# A minibinder against an archaeal ASCH domain

An arginine projects from a loop in the ASCH domain-containing protein of a Thermoprotei archaeon, in an otherwise helical site. It lies among other positive charges and a patch of nonpolar side chains, the surface that a 63-residue minibinder was designed to cover. All structures and binding effects described here were computed, and none was measured in a laboratory.

Target sequence: MSQSRYEQYMEIRFKRKYLDLIADGIKSTTIRRGRRKIFSKYMRIFGGNSLFAEAEVRKISYKRVYQLSLNDAIKDGFLSIDELLEELKEIYPSLSSSDWITIIEFKILNLFCRNISVEVKYKDLSSKDIALLALKYDLVRGRGAEILRLVIEKGSIWQATVTTGRASSRFLIRKVVLDALHKLKENNII

Starting binder: MSEEELVRQILEQTDNPRAKRAAEEAAEQGQKELLADLLYAVSTFTEEELDEFVRKVEQELAQ

Predicted starting complex, target first:
Amino acid sequence: MSQSRYEQYMEIRFKRKYLDLIADGIKSTTIRRGRRKIFSKYMRIFGGNSLFAEAEVRKISYKRVYQLSLNDAIKDGFLSIDELLEELKEIYPSLSSSDWITIIEFKILNLFCRNISVEVKYKDLSSKDIALLALKYDLVRGRGAEILRLVIEKGSIWQATVTTGRASSRFLIRKVVLDALHKLKENNII
Amino acid sequence: MSEEELVRQILEQTDNPRAKRAAEEAAEQGQKELLADLLYAVSTFTEEELDEFVRKVEQELAQ
């Protein structure tokens, strides 16, 4: 990469809701309708109008929609095949199970945005560390505490989300951890 | 806490019509964990955060 300024890059725009998944390597594919021939070795990834990342194209696969697997959905940043299919039908309303799709797998080479992640981080503290401290100092009770315990048990916000089986849980769990962080700071514990 | 109690508390704590409808639908589907999450959201999120969360919940309930 670094030695060749003249290699062709394909440009890809992602919805803002996928950028943290991409930054963390949870979303490592993009899916297009049709059997598309991809000749680019590299990708420029945009969030809106801003260059977000550069990536290397690692694998091109072709499947019919009905051949999508759970692993395909997970690599695309979804918790289920149904969730992936809902997103694809939003983009391609006439998509049928017999249609061809192209799966483009990529690996991030460079990130140009900082502090974008599914996880919460503060200084050296991870999401799990924040959850542990918030419970240690009894700053969060009830449902919030249950959620923090799940983050601790599973090790991260993403793994806690996967355990719940609901995509909406990601936003709620992250908010619980952020509120816990805020309480820790307000109480001068960190 | 029962599903009926969770719904009652959600309806008392928010004026957000979408959150109220989502709570009623979640109860009809027997989704107690989702009701607990909705109650937490109505009591702790800003209105913007609540609207975003409820929008995603609506999509999940429609499945």
């Amino acid at each position: 990469m670094s030695q060749s300024r003249y290699e062709q890059y394909m440009e890809i725009r992602f919805k803002r809701k996928y950028l943290d998944l991409i930054a963390d390597g949870i979303k490592s594919t993009t899916i297009r309708r049709g059997r598309r021939k991809i000749f680019s070795k590299y990708m420029r990834i945009f969030g809106g109008n801003s260059l977000f990342a550069e990536a290397e194209v690692r694998k091109i696969s072709y499947k019919r929609v009905y051949q999508l697997s759970l692993n395909d959905a997970i690599k695309d940043g979804f918790l289920s095949i149904d969730e992936l299919l809902e997103e694809l039908k939003e983009i391609y309303p006439s998509l049928s199970s017999s249609d061809w799709i192209t799966i483009i797998e990529f690996k991030i080479l460079n990130l140009f945005c900082r502090n974008i992640s599914v996880e919460v981080k503060y200084k050296d503290l991870s999401s799990k560390d924040i959850a542990l401290l918030a419970l240690k100092y009894d700053l969060v009770r009830g449902r919030g505490a249950e959620i923090l315990r799940l983050v601790i048990e599973k090790g991260s916000i993403w793994q806690a989300t996967v355990t719940t089986g609901r995509a909406s849980s990601r936003f709620l769990i992250r908010k619980v951890v952020l509120d816990a962080l805020h309480k820790l700071k307000e109480n001068n514990i960190i | 806490m029962s599903e009926e109690e969770l719904v009652r508390q959600i309806l008392e704590q928010t004026d957000n019509p979408r959150a109220k409808r989502a709570a009623e639908e979640a109860a009809e589907q027997g989704q107690k964990e989702l009701l607990a999450d909705l109650l937490y959201a109505v009591s702790t999120f800003t209105e913007e955060e609540l609207d975003e969360f409820v929008r995603k919940v609506e999509q999940e309930l429609a499945q």

The loop residue was the target's Arg166. From binder helix 3, Asp37 formed salt bridges with both it and target Arg143, while Glu33 paired with Arg143 alone. Binder helix 4 ran past target Lys175, Leu172, Phe171 and Ser168. Each trial made one mutation in the baseline, meaning the best design up to that point.

## The binder surface near Arg166

Trial 1, Q31R, made predicted binding much weaker. Binder Gln31 sat in the loop before helix 3 and had no steady contact with the target, yet the arginine variant could not be placed with confidence. A new positive charge near target Arg166 may have been repelled.

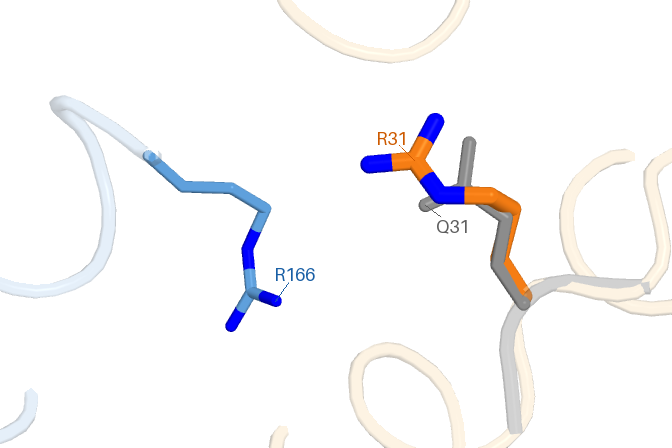
Q31R overlaid on the earlier pose near Arg166, with the old side chain gray, the new one orange and target residues blue. Here and below, any dashes link polar atoms that lie close in one sampled model; only those that persist from model to model count as bonds in the text.

In trial 2, L34W sent computed binding sharply down. Leu34, on binder helix 3, had rested against target Arg166, whose side chain offers a short hydrocarbon stretch. With tryptophan there was no reliable model of the complex, perhaps because its broad ring did not fit. The starting design remained the baseline.

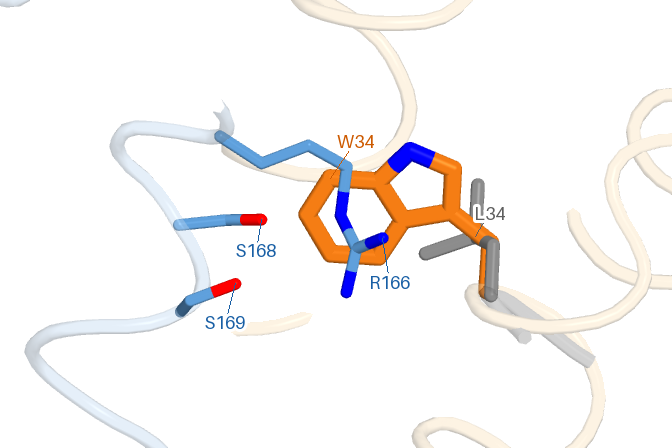
L34W overlaid on the earlier pose, with target Arg166, Ser168 and Ser169.

## The contacts with Lys175 and Arg143

E49M, in trial 3, was predicted to impair binding. Glu49 on binder helix 4 both lay against target Lys175 and formed a salt bridge with it. Methionine preserved the packing but had no charge to offer, which suggested that the ion pair mattered.

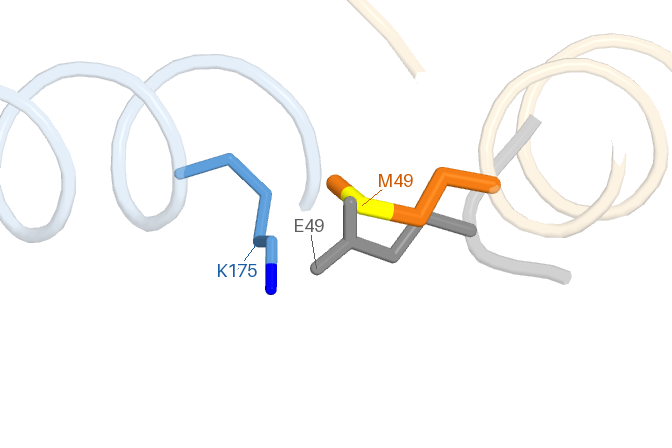
E49M beside target Lys175.

Trial 4 introduced E33D, and predicted binding was far weaker. Glu33 on binder helix 3 had engaged target Arg143 through a salt bridge and a backbone hydrogen bond. Aspartate keeps the charge but is one carbon shorter, and this variant had no dependable pose. Lost reach was a possible cause, at least on this baseline.

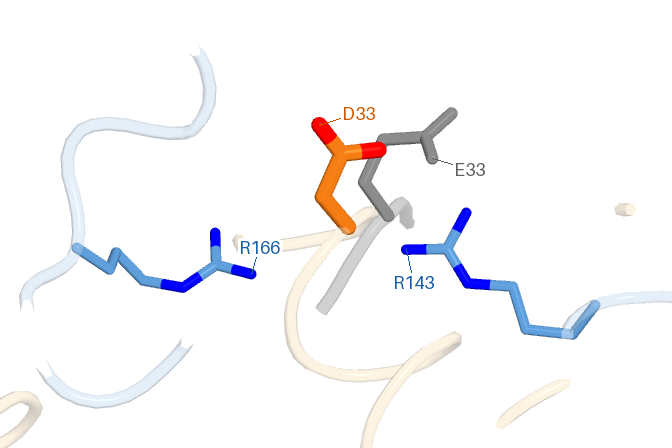
E33D with target Arg143 and Arg166.

Computed binding went down with E49Y in trial 5. The tyrosine touched target Lys175 and also reached Phe171, but the salt bridge was gone. As with methionine, nonpolar contact apparently could not make up for the missing charge, so the binder kept Glu49.

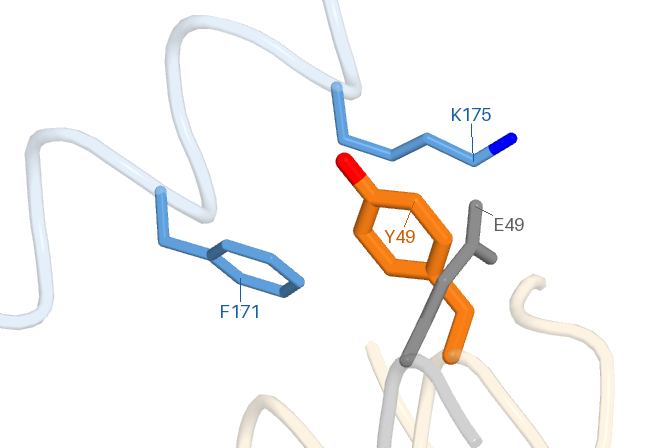
E49Y with target Phe171 and Lys175.

Y40K was predicted to impair binding severely in trial 6. Tyr40, on binder helix 3, had covered target Arg143, Gly144 and Val176. A flat ring suits the space over a glycine, which has no side chain. The lysine variant's placement was uncertain, plausibly because it gave up that ring and brought positive charge toward an arginine.

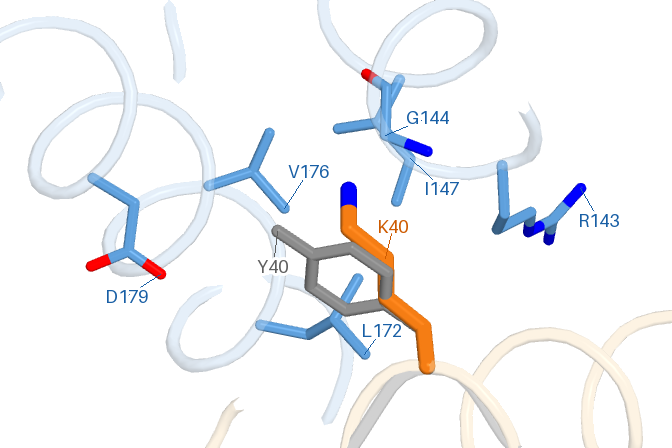
Y40K overlaid on the earlier pose, with target Arg143, Gly144, Ile147, Leu172, Val176 and Asp179.

## The outer face of helix 4

With D51N in trial 7, predicted binding was stronger. Neither the aspartate nor the asparagine at this position on binder helix 4 touched the target consistently, so the contacts did not explain the gain. Removing a charge from an acidic stretch of the binder may have acted indirectly. D51N entered the baseline.

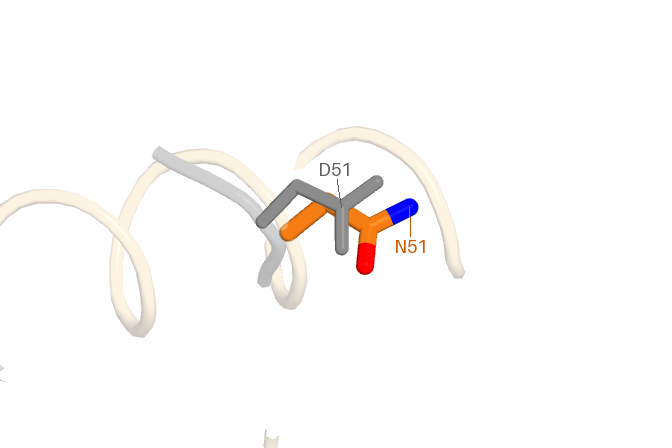
D51N, with no target residue close enough to be drawn.

## Around the two arginines

In trial 8, E33S brought computed binding down steeply. Binder Glu33 still formed its salt bridge with target Arg143 in the new baseline. Serine is short and neutral and could not supply that pairing, which may be why no convincing pose emerged.

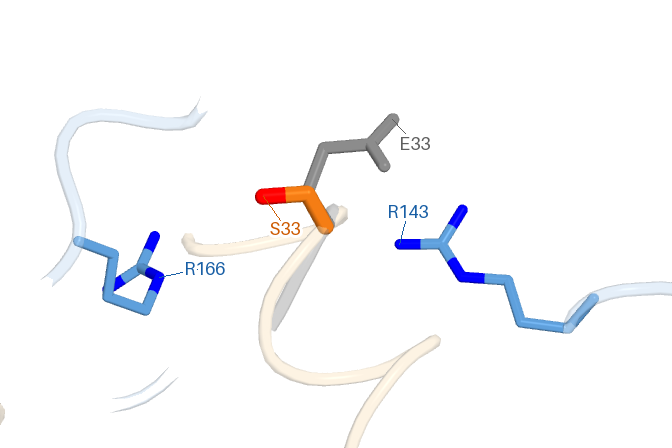
E33S overlaid on the earlier pose, with target Arg143 and Arg166.

Trial 9 repeated Q31R, now alongside Asn51, and predicted binding was again much weaker. In this baseline binder Gln31 just grazed target Arg166. The arginine variant once more lacked a trustworthy pose, consistent with repulsion between like charges.

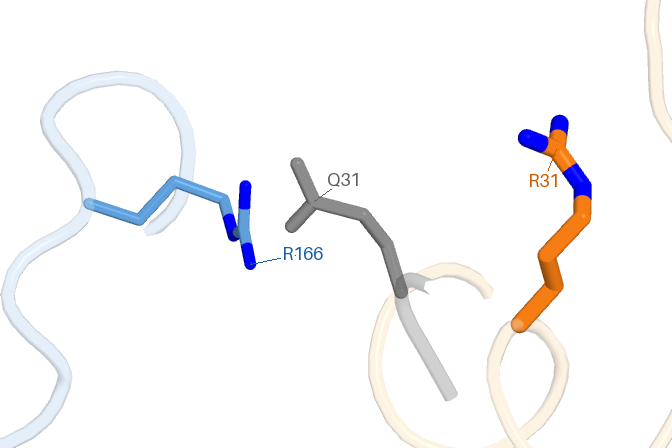
Q31R overlaid on the earlier pose, beside target Arg166.

E60L, in trial 10, was predicted to impair binding greatly. Glu60, near the end of binder helix 4, lay against target Arg166 and Ser168. It hydrogen-bonded to the backbone of Ala167 and Ser168, and to the serine side chain. Exposed backbone NH groups at the start of a helix make good partners for a carboxylate. Leucine's side chain cannot accept such bonds, a likely reason the complex could no longer be modelled reliably.

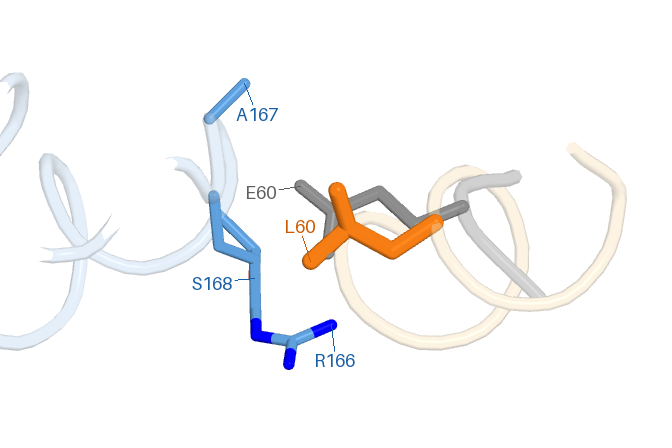
E60L overlaid on the earlier pose, with target Arg166, Ala167 and Ser168.

L34W returned in trial 11, and computed binding went down heavily. Binder Leu34 had still been resting on target Arg166, and tryptophan again left the pose in doubt. Asn51 had evidently not made the larger side chain acceptable.

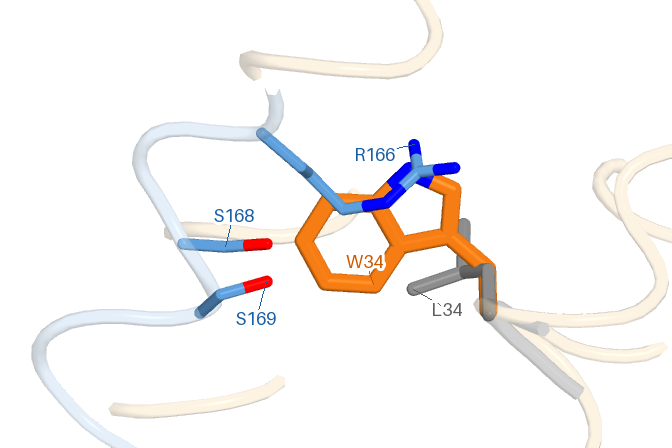
L34W overlaid on the earlier pose, near target Arg166, Ser168 and Ser169.

Trial 12 made L34D, and predicted binding was far weaker. An acid beside target Arg166 might seem a natural match, but the variant found no secure placement. Taken with tryptophan, this suggested that the binder needed leucine's moderate size and nonpolar surface here. The baseline still carried only D51N.

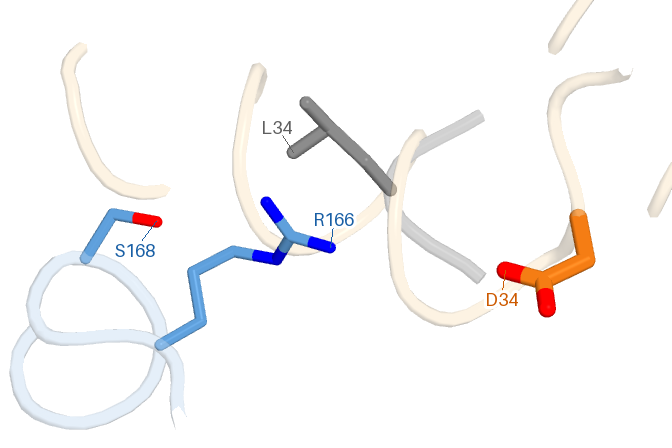
L34D overlaid on the earlier pose, with target Arg166 and Ser168.

## The Ser168 helix and the Arg166 loop

K56L was predicted to improve binding in trial 13. Lys56 on binder helix 4 had lain against target Ser168 and Phe171, and leucine kept both partners. The gain probably came from the character of the contact: a branched hydrocarbon suits a phenyl ring, and the change removed a positive charge near a basic surface. K56L joined D51N in the baseline.

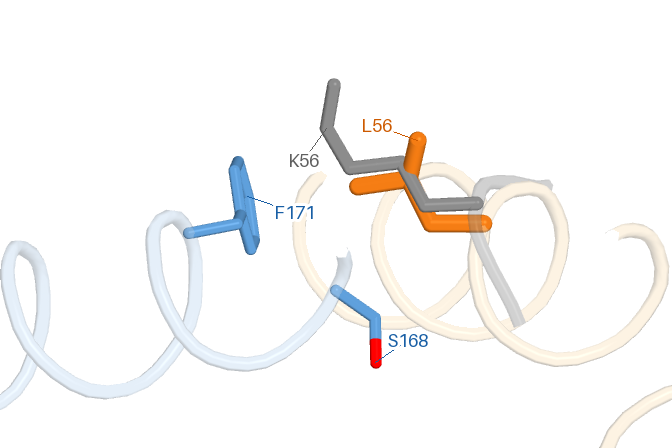
K56L against target Ser168 and Phe171.

Computed binding dropped a long way with D37W in trial 14. Asp37, on binder helix 3, had bridged target Arg143 and Arg166 while touching Leu172. Tryptophan removed the shared countercharge and added considerable bulk. Either change could account for the absence of a credible pose, and Asp37 was retained.

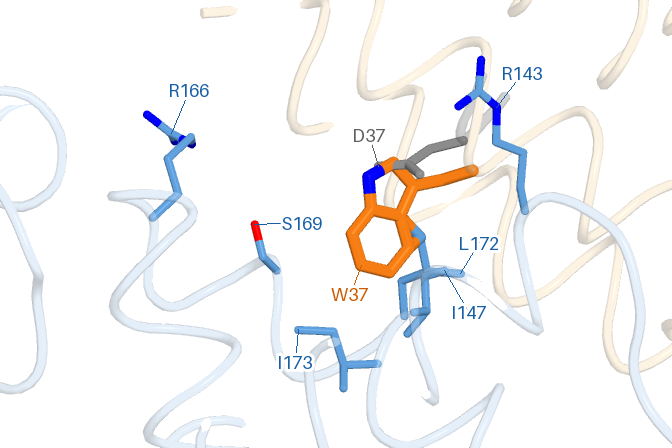
D37W overlaid on the earlier pose, with target Arg143, Ile147, Arg166, Ser169, Leu172 and Ile173.

In trial 15, E60D made predicted binding stronger. The binder's aspartate kept the packing against target Arg166 and Ser168, along with the hydrogen bonds to Ala167 and Ser168. Unchanged contacts could not explain the gain, although a shorter side chain has less flexibility to lose on binding. Unlike leucine, aspartate preserved the carboxylate. The baseline became D51N/K56L/E60D.

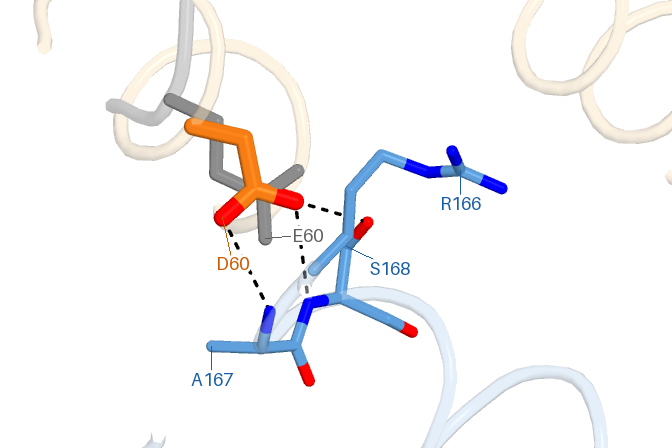
E60D with target Arg166, Ala167 and Ser168.

## Position 33 and Arg143

Trial 16, E33R, was predicted to impair binding. Binder Glu33's salt bridge and backbone hydrogen bond to target Arg143 gave way to glancing contacts with Arg143 and Arg166. Elsewhere, binder Ala36 lost touch with Arg143 and Tyr40 gained contact with target Leu172. Charge reversal seemed to have shifted the local packing, and the mutation was not kept.

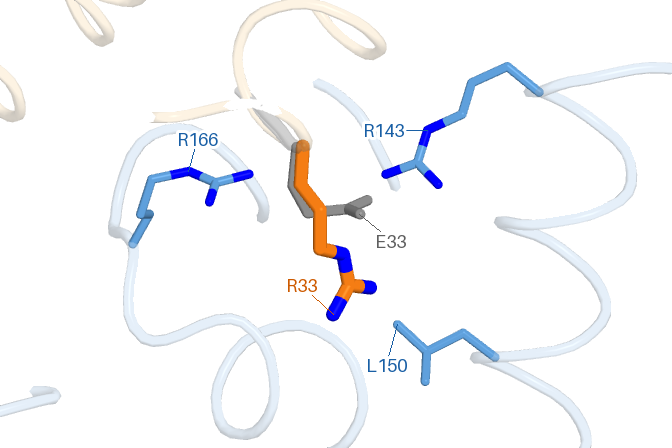
E33R with target Arg143, Leu150 and Arg166.

E33D, tried again in trial 17, left computed binding essentially unchanged. The binder's aspartate lost the salt bridge to target Arg143 but kept the backbone hydrogen bond. The same mutation had been very costly in the starting design, so the accumulated changes may have made the interface more tolerant, though no trial showed which was responsible. Glu33 stayed.

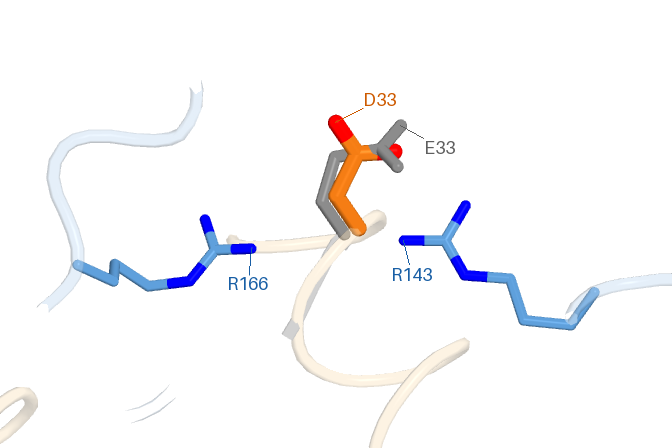
E33D beside target Arg143 and Arg166.

## The whole interface

The best design overall was D51N/K56L/E60D, with a confidently modelled interface and much stronger predicted binding than the start.

Final binder: MSEEELVRQILEQTDNPRAKRAAEEAAEQGQKELLADLLYAVSTFTEEELNEFVRLVEQDLAQ

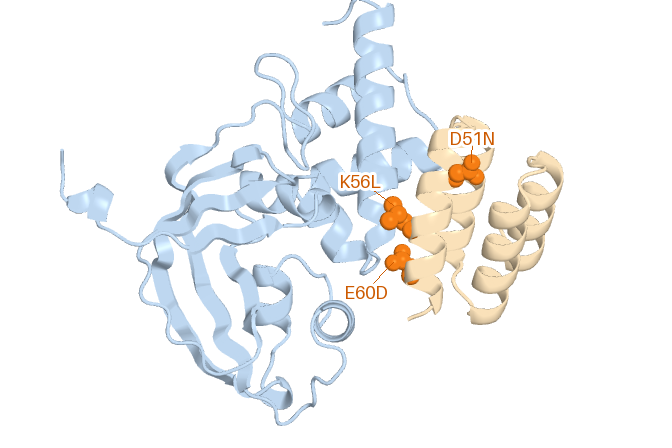
The final complex, with the target pale blue, the binder pale orange and the side chains that differ from the start as orange spheres.

In this design the binder's Phe45, Glu52, Phe53 and Leu56 all lay against target Phe171, with the two phenylalanines also covering Leu172.

The predictions favored acids at the target's charged and polar sites: binder Asp37 between Arg143 and Arg166, Glu49 at Lys175, and a carboxylate at position 60, preferably aspartate, for Ala167 and Ser168. Glutamate was the safest choice at position 33, where aspartate was tolerated only on the later baseline. Alongside these acids they favored well-fitted packing, with Leu34 on Arg166, the Tyr40 ring over Gly144 and Val176, and Leu56 on Phe171. Away from the interface, asparagine was preferred to aspartate at position 51.

They disfavored positive charge at binder positions 31, 33 and 40, tryptophan at 34 or 37, and aspartate at 34. They also argued against trading the acids at 49 and 60 for largely nonpolar side chains, even where the replacement reached more of the target.